# Mutating a minibinder against a probable nicotinate-nucleotide adenylyltransferase

The target is a probable nicotinate-nucleotide adenylyltransferase from Paludibacterium.

Target sequence: MPFHRVVGIFGGTFDPFHMAHLRMAQAYQSEACLTELRLVPAGAPYHRGGAVASPEDRLAMVRLGVADVPGMTVDDRELHRRGATFTVDTLAEIRAEIGPTVPLWFLIGGDSLLQLDHWHHWRQLFSLAHLAVAVRPGSDTLPLPPAVETEWRTRLKPRAQNDVASGTILRLTLPPLDLSASAVRDAVGSRQPISHLVPPPIASYIQNHGLYLHTPSQGTGCNS

Starting minibinder: MTYREATLAEYLGKPLEELVRRANRYQRKLNAGKADVKSPAGKREPEEFQALYEAIERKEAAEQ

Folding the sequences together gives this model.
Amino acid sequence: MPFHRVVGIFGGTFDPFHMAHLRMAQAYQSEACLTELRLVPAGAPYHRGGAVASPEDRLAMVRLGVADVPGMTVDDRELHRRGATFTVDTLAEIRAEIGPTVPLWFLIGGDSLLQLDHWHHWRQLFSLAHLAVAVRPGSDTLPLPPAVETEWRTRLKPRAQNDVASGTILRLTLPPLDLSASAVRDAVGSRQPISHLVPPPIASYIQNHGLYLHTPSQGTGCNS
Amino acid sequence: MTYREATLAEYLGKPLEELVRRANRYQRKLNAGKADVKSPAGKREPEEFQALYEAIERKEAAEQ
């Protein structure tokens, strides 16, 4: 039977890709009814200097993490971009590649929603894609900026609208998961097992490449 | 002179590479929901961001 293509992207630093990322990706895939989910590693992280692992190592680990997961792939375009990196540009490139009728999705967190009107060409995002918003269960939304609230009220749907290519908002109900990339890095630095924190091929990669080895936190040195 | 115009003038005097790094850092803060939007400085960030992007565009055009 022909299968209707639905493409989603999931951007992040992935330093490293870990089990919370994988569970979020699977929930996003399920709730937006994606047939293809592209992990898009960020070229540079949030602060100066960059991620702890090199871009090449982060890319390799994301590829390992999703290699055996049906419908998940890695799109490395932001790692090769030389100029400013804007989400609207990434979405425009992907839209041009997949054509005007394939539903395209972009995932953000609830905190990012509160600042959406600061994003470069943020209204144009809706002409290019649907927006999935990951909020914690039981969280109340803070007041949205007025322009963002207008878009939210207009575009929010109770379920994925894959009969149109773009323009709607879906609120995901992702389960809370208390795991962060920094927690994984700290566990490696403390020589703790990480086999439950990352997919097994990534645990092997970290070990074989000596990633994230560092001095344990000095807070434990006081013997209390 | 507006805050945006003054900020644009400042940015035009800076190297393109530095402007691109600042733009990418701000975008990453926004993507993580970590930009300061409530303080007086945070309320000016949209105008700073627009000035930054305009400076980048002008400097890139000048290299053509």

Every structure here, and every verdict on whether a mutation helps, harms or preserves binding, is computed rather than measured.

## Asn24Gln + Lys34Glu

Q: What happens when the binder's second helix takes Asn24Gln and the following loop takes Lys34Glu?

A: The pair is computed to be unfavorable. One mutation lengthens an amide and the other reverses a charge, but neither design docks convincingly, so no contacts can explain the difference. The starting design remains the running best.

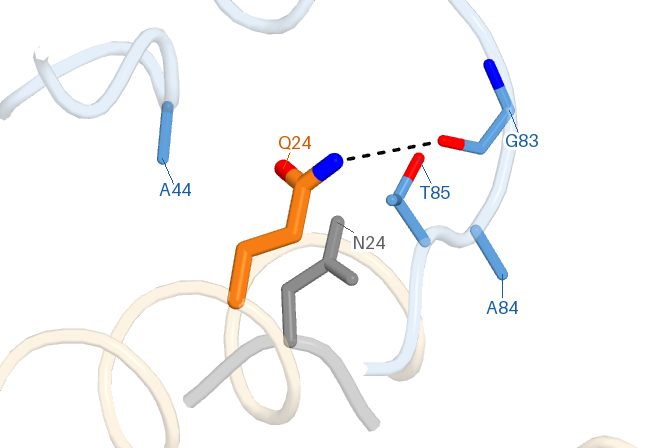
Asn24Gln near target Ala44, Gly83, Ala84 and Thr85, with the old side chain gray, the new one orange and target residues blue. Only one of the repeated predictions is pictured each time, with dashes for its possible hydrogen bonds; the text follows the consensus of the predictions, so the two can differ.

## Gln27Ser + Val37Ala

Q: How does the binder fare with smaller side chains, Gln27Ser in helix 2 and Val37Ala in the loop?

A: The result is a predicted loss. The binder still has no reliable placement on the target, leaving the cause unclear, and both mutations are dropped.

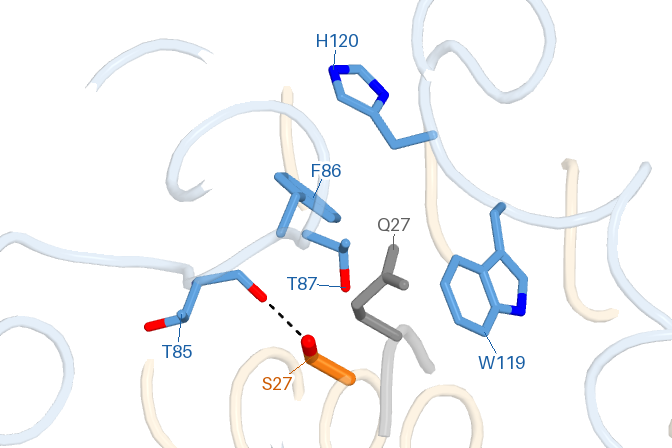
Gln27Ser beside target Thr85, Phe86, Thr87, Trp119 and His120.

## Gln27Glu + Asn31Gln

Q: What comes of Gln27Glu + Asn31Gln, a turn apart on helix 2?

A: The modelled interface improves, and the binder now settles into a well-defined position. Its Glu27 rests against target Phe86. Its Gln31 hydrogen-bonds to target Thr87, makes a backbone hydrogen bond with Ser112 and lies against Trp119.

Glutamine is a methylene longer than asparagine, which may let it reach a polar partner while covering an aromatic ring, though either mutation could be responsible. This variant becomes the running best.

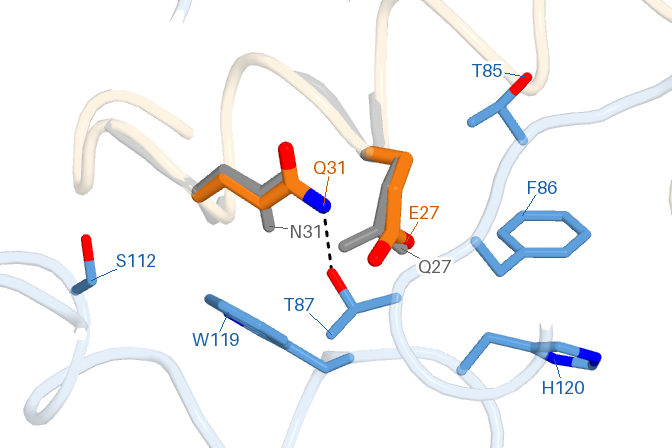
Gln27Glu + Asn31Gln among target Phe86, Thr87, Ser112, Trp119 and His120.

## Arg28Gly + Tyr53Phe

Q: What is the effect of Arg28Gly in helix 2 together with Tyr53Phe in helix 3?

A: They are expected to reduce affinity, and the docking becomes uncertain. In the running best, binder Arg28 touches target Ala42, Tyr46 and Thr85 and forms a salt bridge with Glu78, while binder Tyr53 leans on Phe86 and His120. Glycine removes the first side chain entirely and phenylalanine removes a hydroxyl from the second. Their effects cannot be separated, and neither is kept.

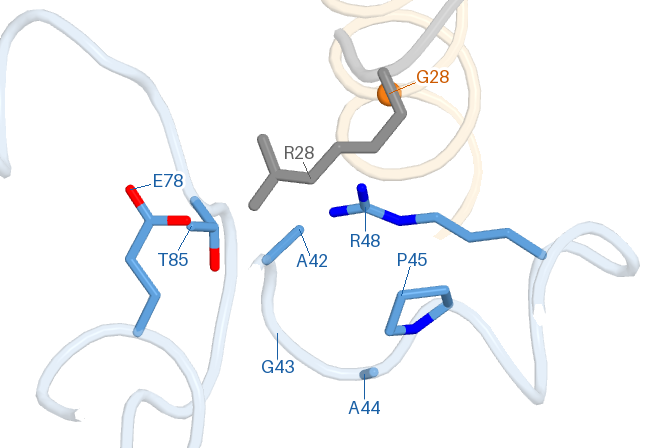
Arg28Gly near target Ala42, Ala44, Glu78 and Thr85.

## Leu30Phe + Ala35Ile + Pro46Ser

Q: Where do Leu30Phe in helix 2, Ala35Ile in the loop and Pro46Ser in helix 3 leave the binder?

A: The modelled interface deteriorates sharply, with no dependable binding position left. Binder Leu30 had nestled against target His118 and Trp119, with a backbone hydrogen bond to the latter. Binder Ala35 had a backbone hydrogen bond with Gln115, and Pro46 touched His118. Larger residues at 30 and 35 may crowd this patch, although the serine could also contribute. The running best stands.

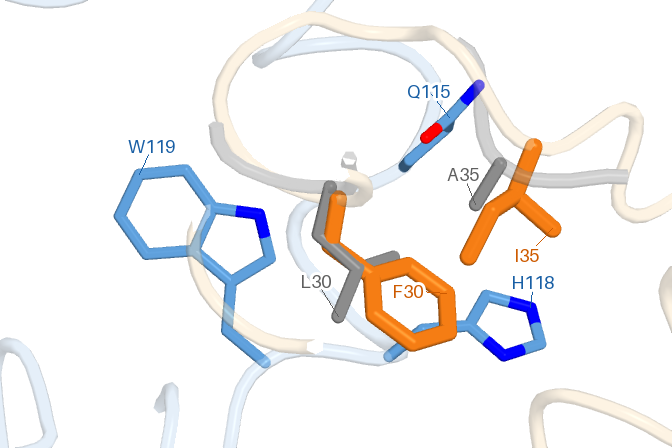
Leu30Phe + Ala35Ile next to target Gln115, His118 and Trp119.

## Arg25Glu + Glu27Gln

Q: What follows from shifting the charges of helix 2 with Arg25Glu + Glu27Gln?

A: Predicted binding is essentially unchanged. Binder Arg25 only grazed target Tyr46, whereas Glu25 hydrogen-bonds to His47. Gln27 covers Phe86 as the glutamate did.

Elsewhere, binder Leu30 gains contact with Gln115 but loses its backbone bond to Trp119, and binder Arg28 lets go of Tyr46 and Glu78. These changes seem to cancel, and the variant is not adopted.

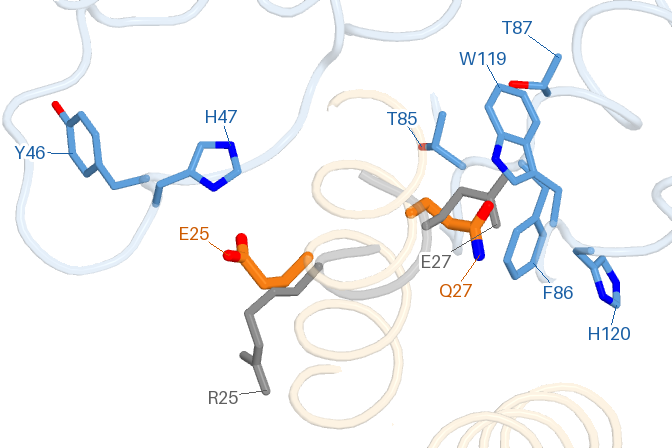
Arg25Glu + Glu27Gln with target Tyr46, His47, Phe86 and Trp119.

## Gly33Leu + Val37Ser

Q: How does the loop after helix 2 respond to Gly33Leu + Val37Ser?

A: With a large predicted loss, and the binder no longer docks reliably. Its Gly33 had brushed target Asp111, Ser112 and Gln115, while its Val37 sat against Gln115 and His118. Leucine may not fit where glycine did, and it restricts the backbone's options. Serine offers less nonpolar surface than valine. Either could matter, and both are discarded.

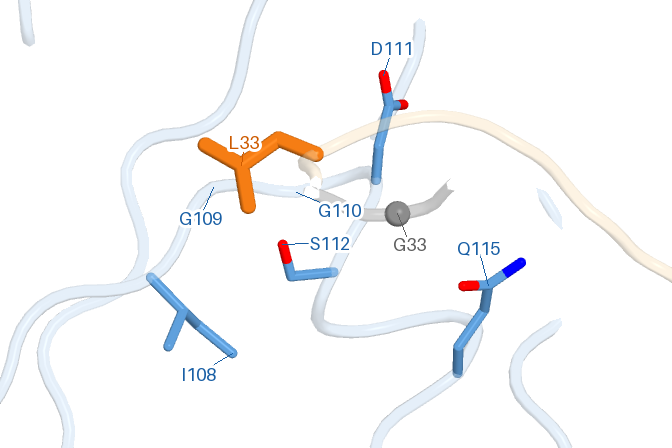
Gly33Leu, overlaid on the earlier design's position, near target Asp111, Ser112 and Gln115.

## Ala23Ser + Glu27Phe + Val37Ala

Q: What about Ala23Ser + Glu27Phe in helix 2, combined with Val37Ala in the loop?

A: This set is computed to be strongly unfavorable, and the placement again becomes doubtful. Binder Ala23 had lightly touched target Ala84 and Phe86, Glu27 had lain against Phe86, and Val37 had covered Gln115 and His118. A rigid ring at 27 may fit less well than a flexible polar chain, but trimming the valine is also a plausible cause. Nothing carries forward.

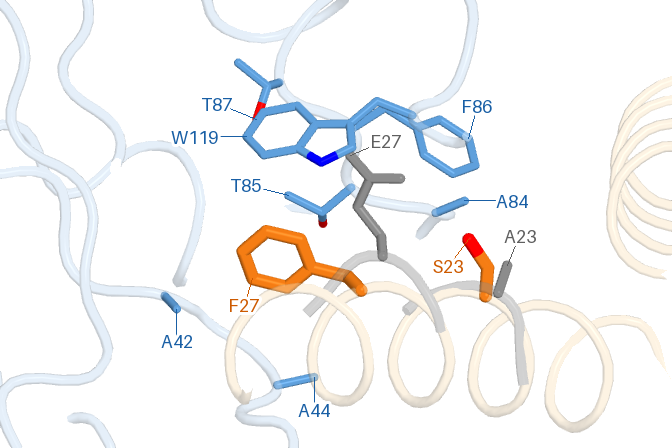
Ala23Ser + Glu27Phe, superimposed on the earlier design's position, beside target Ala84, Phe86 and Trp119.

## Arg25Glu + Phe49Asn

Q: How does Arg25Glu do when paired with Phe49Asn in helix 3?

A: This pair is expected to enhance affinity and enters the running best. The contacts do not show why. Binder residue 25 gives up its faint touch on target Tyr46, residue 49 has no persistent partner before or after, and Leu30 loses its backbone bond to Trp119. An effect on overall charge or on the binder's own fold is possible.

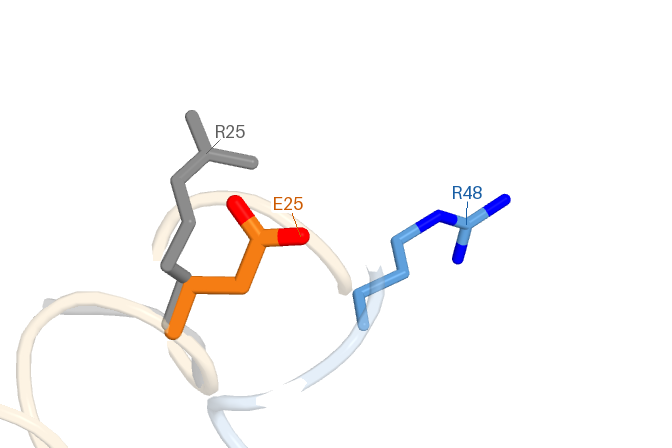
Arg25Glu in the vicinity of target Arg48.

## Glu27Gln + Arg28Gly

Q: What do the helix 2 neighbors Glu27Gln + Arg28Gly do together?

A: The modelled interface deteriorates. Binder residue 27 stays on target Phe86. Arg28, by now only skimming target Ala42, Gly43, Ala44 and Tyr46, becomes a glycine that skims Tyr46 alone.

Binder Ala23 gains contact with Phe86, Lys29 with Tyr46, and Leu30 a backbone bond with Ser112, while Val37 slips off His118. Extra contacts evidently do not guarantee a better prediction, and the variant is set aside.

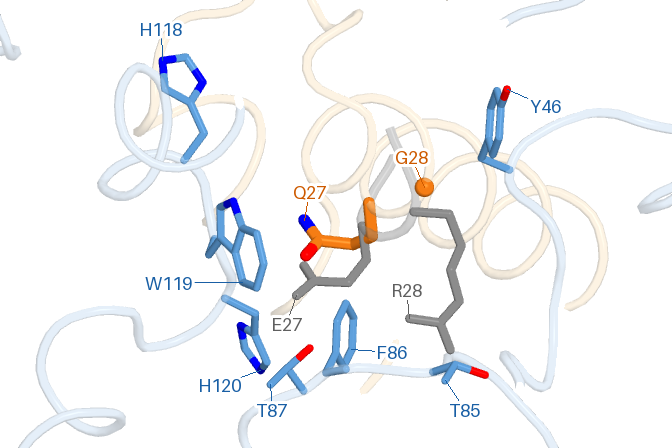
Glu27Gln + Arg28Gly near target Tyr46, Thr85, Phe86 and Trp119.

## Lys14Arg + Glu27Gln + Tyr53Phe

Q: What is the verdict on Lys14Arg in the first loop, Glu27Gln in helix 2 and Tyr53Phe in helix 3?

A: A predicted loss, so the running best holds. Binder residue 14 has no lasting target contact in either form, residue 27 keeps target Phe86, and residue 53 keeps Phe86 and His120. These unchanged partners offer no explanation.

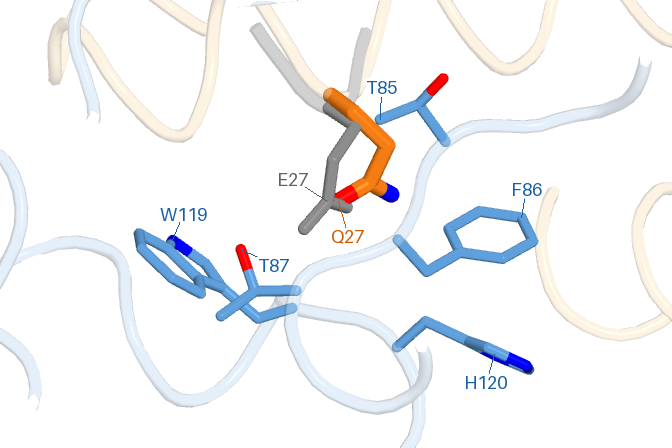
Glu27Gln beside target Phe86, Thr87, Trp119 and His120.

## Arg21Met + Gly42Ser

Q: What results from Arg21Met in helix 2 and Gly42Ser in helix 3?

A: The combination is expected to reduce affinity and is not retained. Binder Arg21 sat near target Arg48, and methionine removes that pairing of like charges without finding a partner. Residue 42 stays out of regular contact.

Binder Glu27 gains a hydrogen bond to the target's His120 backbone, while binder Pro46 leaves His118. Relieving an apparent repulsion is not enough here.

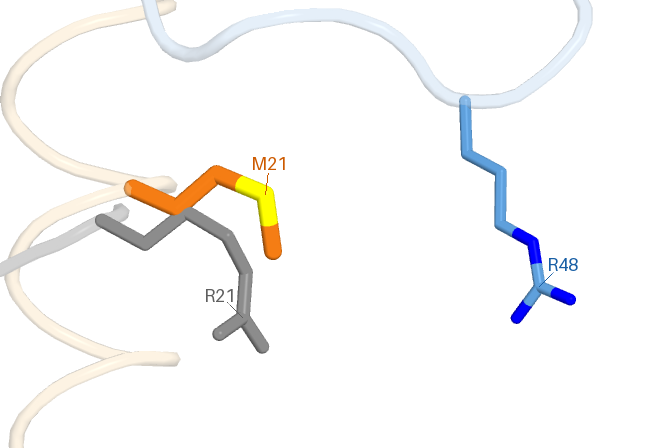
Arg21Met near target Arg48.

## Arg21Ala + Glu27Leu

Q: How does helix 2 take two nonpolar replacements, Arg21Ala + Glu27Leu?

A: The predicted loss is large, and the model can no longer place the binder with confidence. Alanine removes the charge near target Arg48, while leucine replaces the glutamate lying on Phe86. As with phenylalanine, the result hints that binder position 27 prefers a polar tip, but both variants that remove Arg21 also fare worse. Neither mutation is kept.

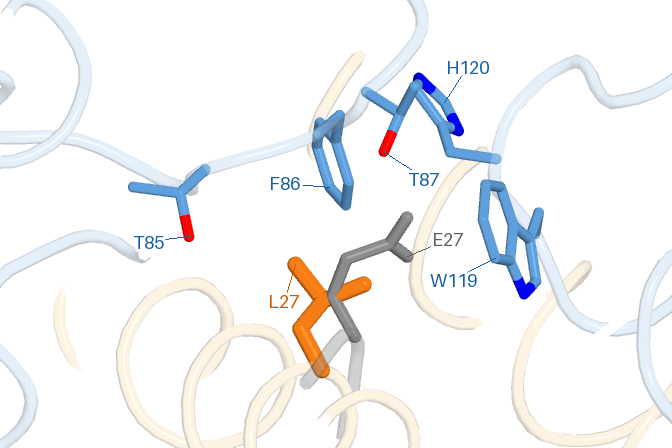
Glu27Leu with target Thr85, Phe86, Thr87, Trp119 and His120.

## Arg28Gly + Pro46Ala

Q: What happens when Arg28Gly comes with Pro46Ala in helix 3?

A: The modelled interface improves, giving a new running best. Both sites make less contact: binder Gly28 retains just a faint touch on target Tyr46, and Ala46 only grazes His118, where proline sat firmly.

However, binder Glu27 gains a hydrogen bond to the His120 backbone, and Leu30 recovers its backbone bond with Trp119. The pair may let helix 2 seat differently. Since Arg28Gly also appears in losing variants, its effect may depend on context.

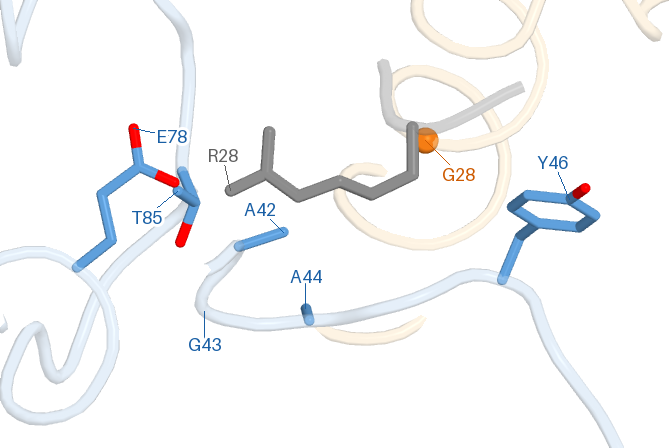
Arg28Gly near target Ala42, Gly43, Ala44 and Tyr46.

## Glu27Gln + Tyr53Phe + Glu63Leu

Q: How do Glu27Gln + Tyr53Phe perform alongside Glu63Leu, near the binder's C-terminus?

A: The trio is computed to be favorable and carries forward. Binder Gln27 keeps target Phe86 but loses the bond to His120, Phe53 keeps both Phe86 and His120, and residue 63 has no stable partner either way. Helix 3 gains hydrogen bonds from Gln50 to the target's His118 backbone and from Glu57 to His121, which may explain the result.

The first two mutations were part of a predicted loss with Lys14Arg. Both the third mutation and the background differ now, so leucine cannot take sole credit.

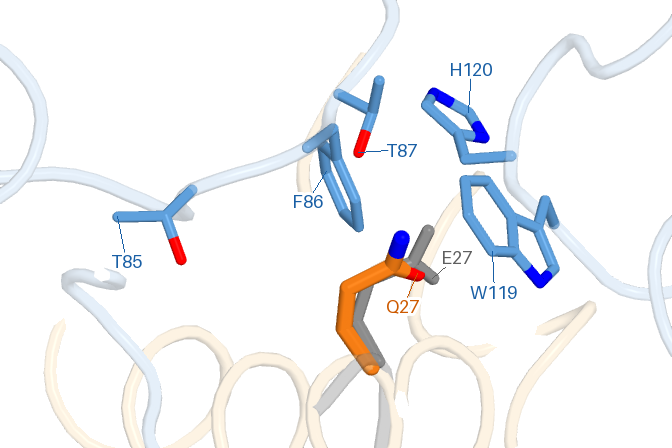
Glu27Gln next to target Phe86, Trp119 and His120.

## Thr7Ala + Leu52Val + Ile56Gln

Q: What do Thr7Ala in helix 1 and Leu52Val + Ile56Gln in helix 3 bring?

A: They bring a predicted gain and join the running best. Binder residues 7 and 52 form no steady contacts before or after. Ile56 had only brushed target Ala84 and Phe86, whereas Gln56 rests against Ala84. Its longer, flexible chain may reach that loop more easily, though indirect effects from the other mutations are possible.

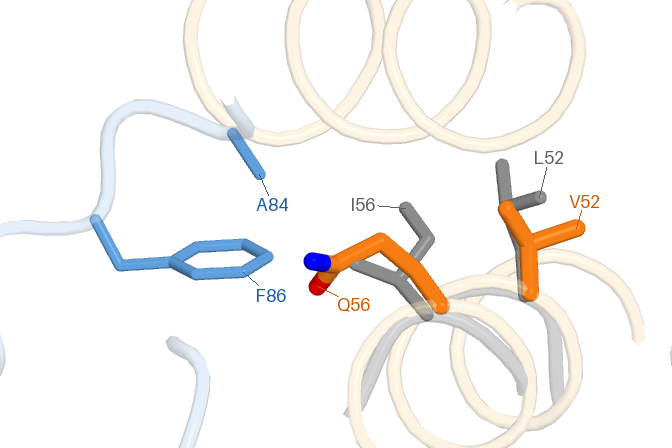
Leu52Val + Ile56Gln near target Ala84 and Phe86.

## The resulting design

This last variant is the overall best, with a confidently modelled interface and far better predicted binding than the start.

Final minibinder: MTYREAALAEYLGKPLEELVRRANEYQGKLQAGKADVKSPAGKREAEENQAVFEAQERKEAALQ

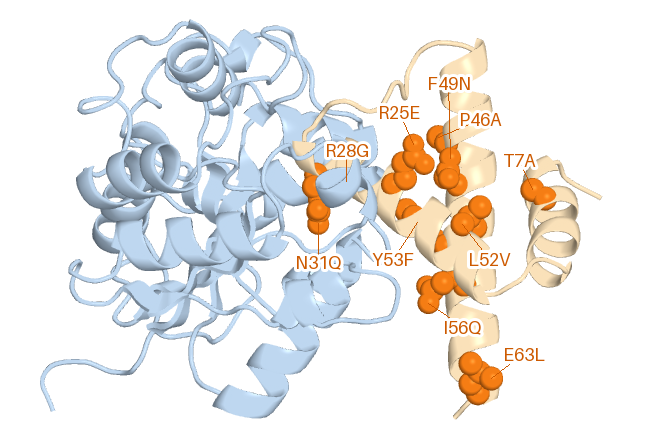
The final complex, with the target pale blue, the binder pale orange and side chains that differ from the start as orange spheres.

## What this target wants from a binder

The predictions favor covering two target stretches, Gly83 to Thr87 and Ser112 to His121. On the first, binder Ala23, Gln27 and Phe53 gather around Phe86, Val20 meets Gly83, and Gln56 meets Ala84. Binder Asn24 touches Ala44 and Ala84 and hydrogen-bonds to the Thr85 backbone. The better models have glutamate or glutamine at 27 and an aromatic ring at 53, while a long amide at 31 links the two stretches.

On the second stretch, they favor medium-sized aliphatic residues, with binder Leu30 on His118 and Trp119, and Val37 on Gln115 and His118. Small residues at 33 and 35 accompany backbone hydrogen bonds with Gln115, and polar Gln50 and Glu57 reach His118 and His121. Binder Lys29 on Tyr46 and Lys34 bonded to the Gly221 backbone complete the interface.

The predictions disfavor variants that enlarge binder positions 30, 33 or 35, shrink Val37, put phenylalanine or leucine at 27, or remove Arg21. Each of these changes came with other mutations, so they are cautions rather than proven rules.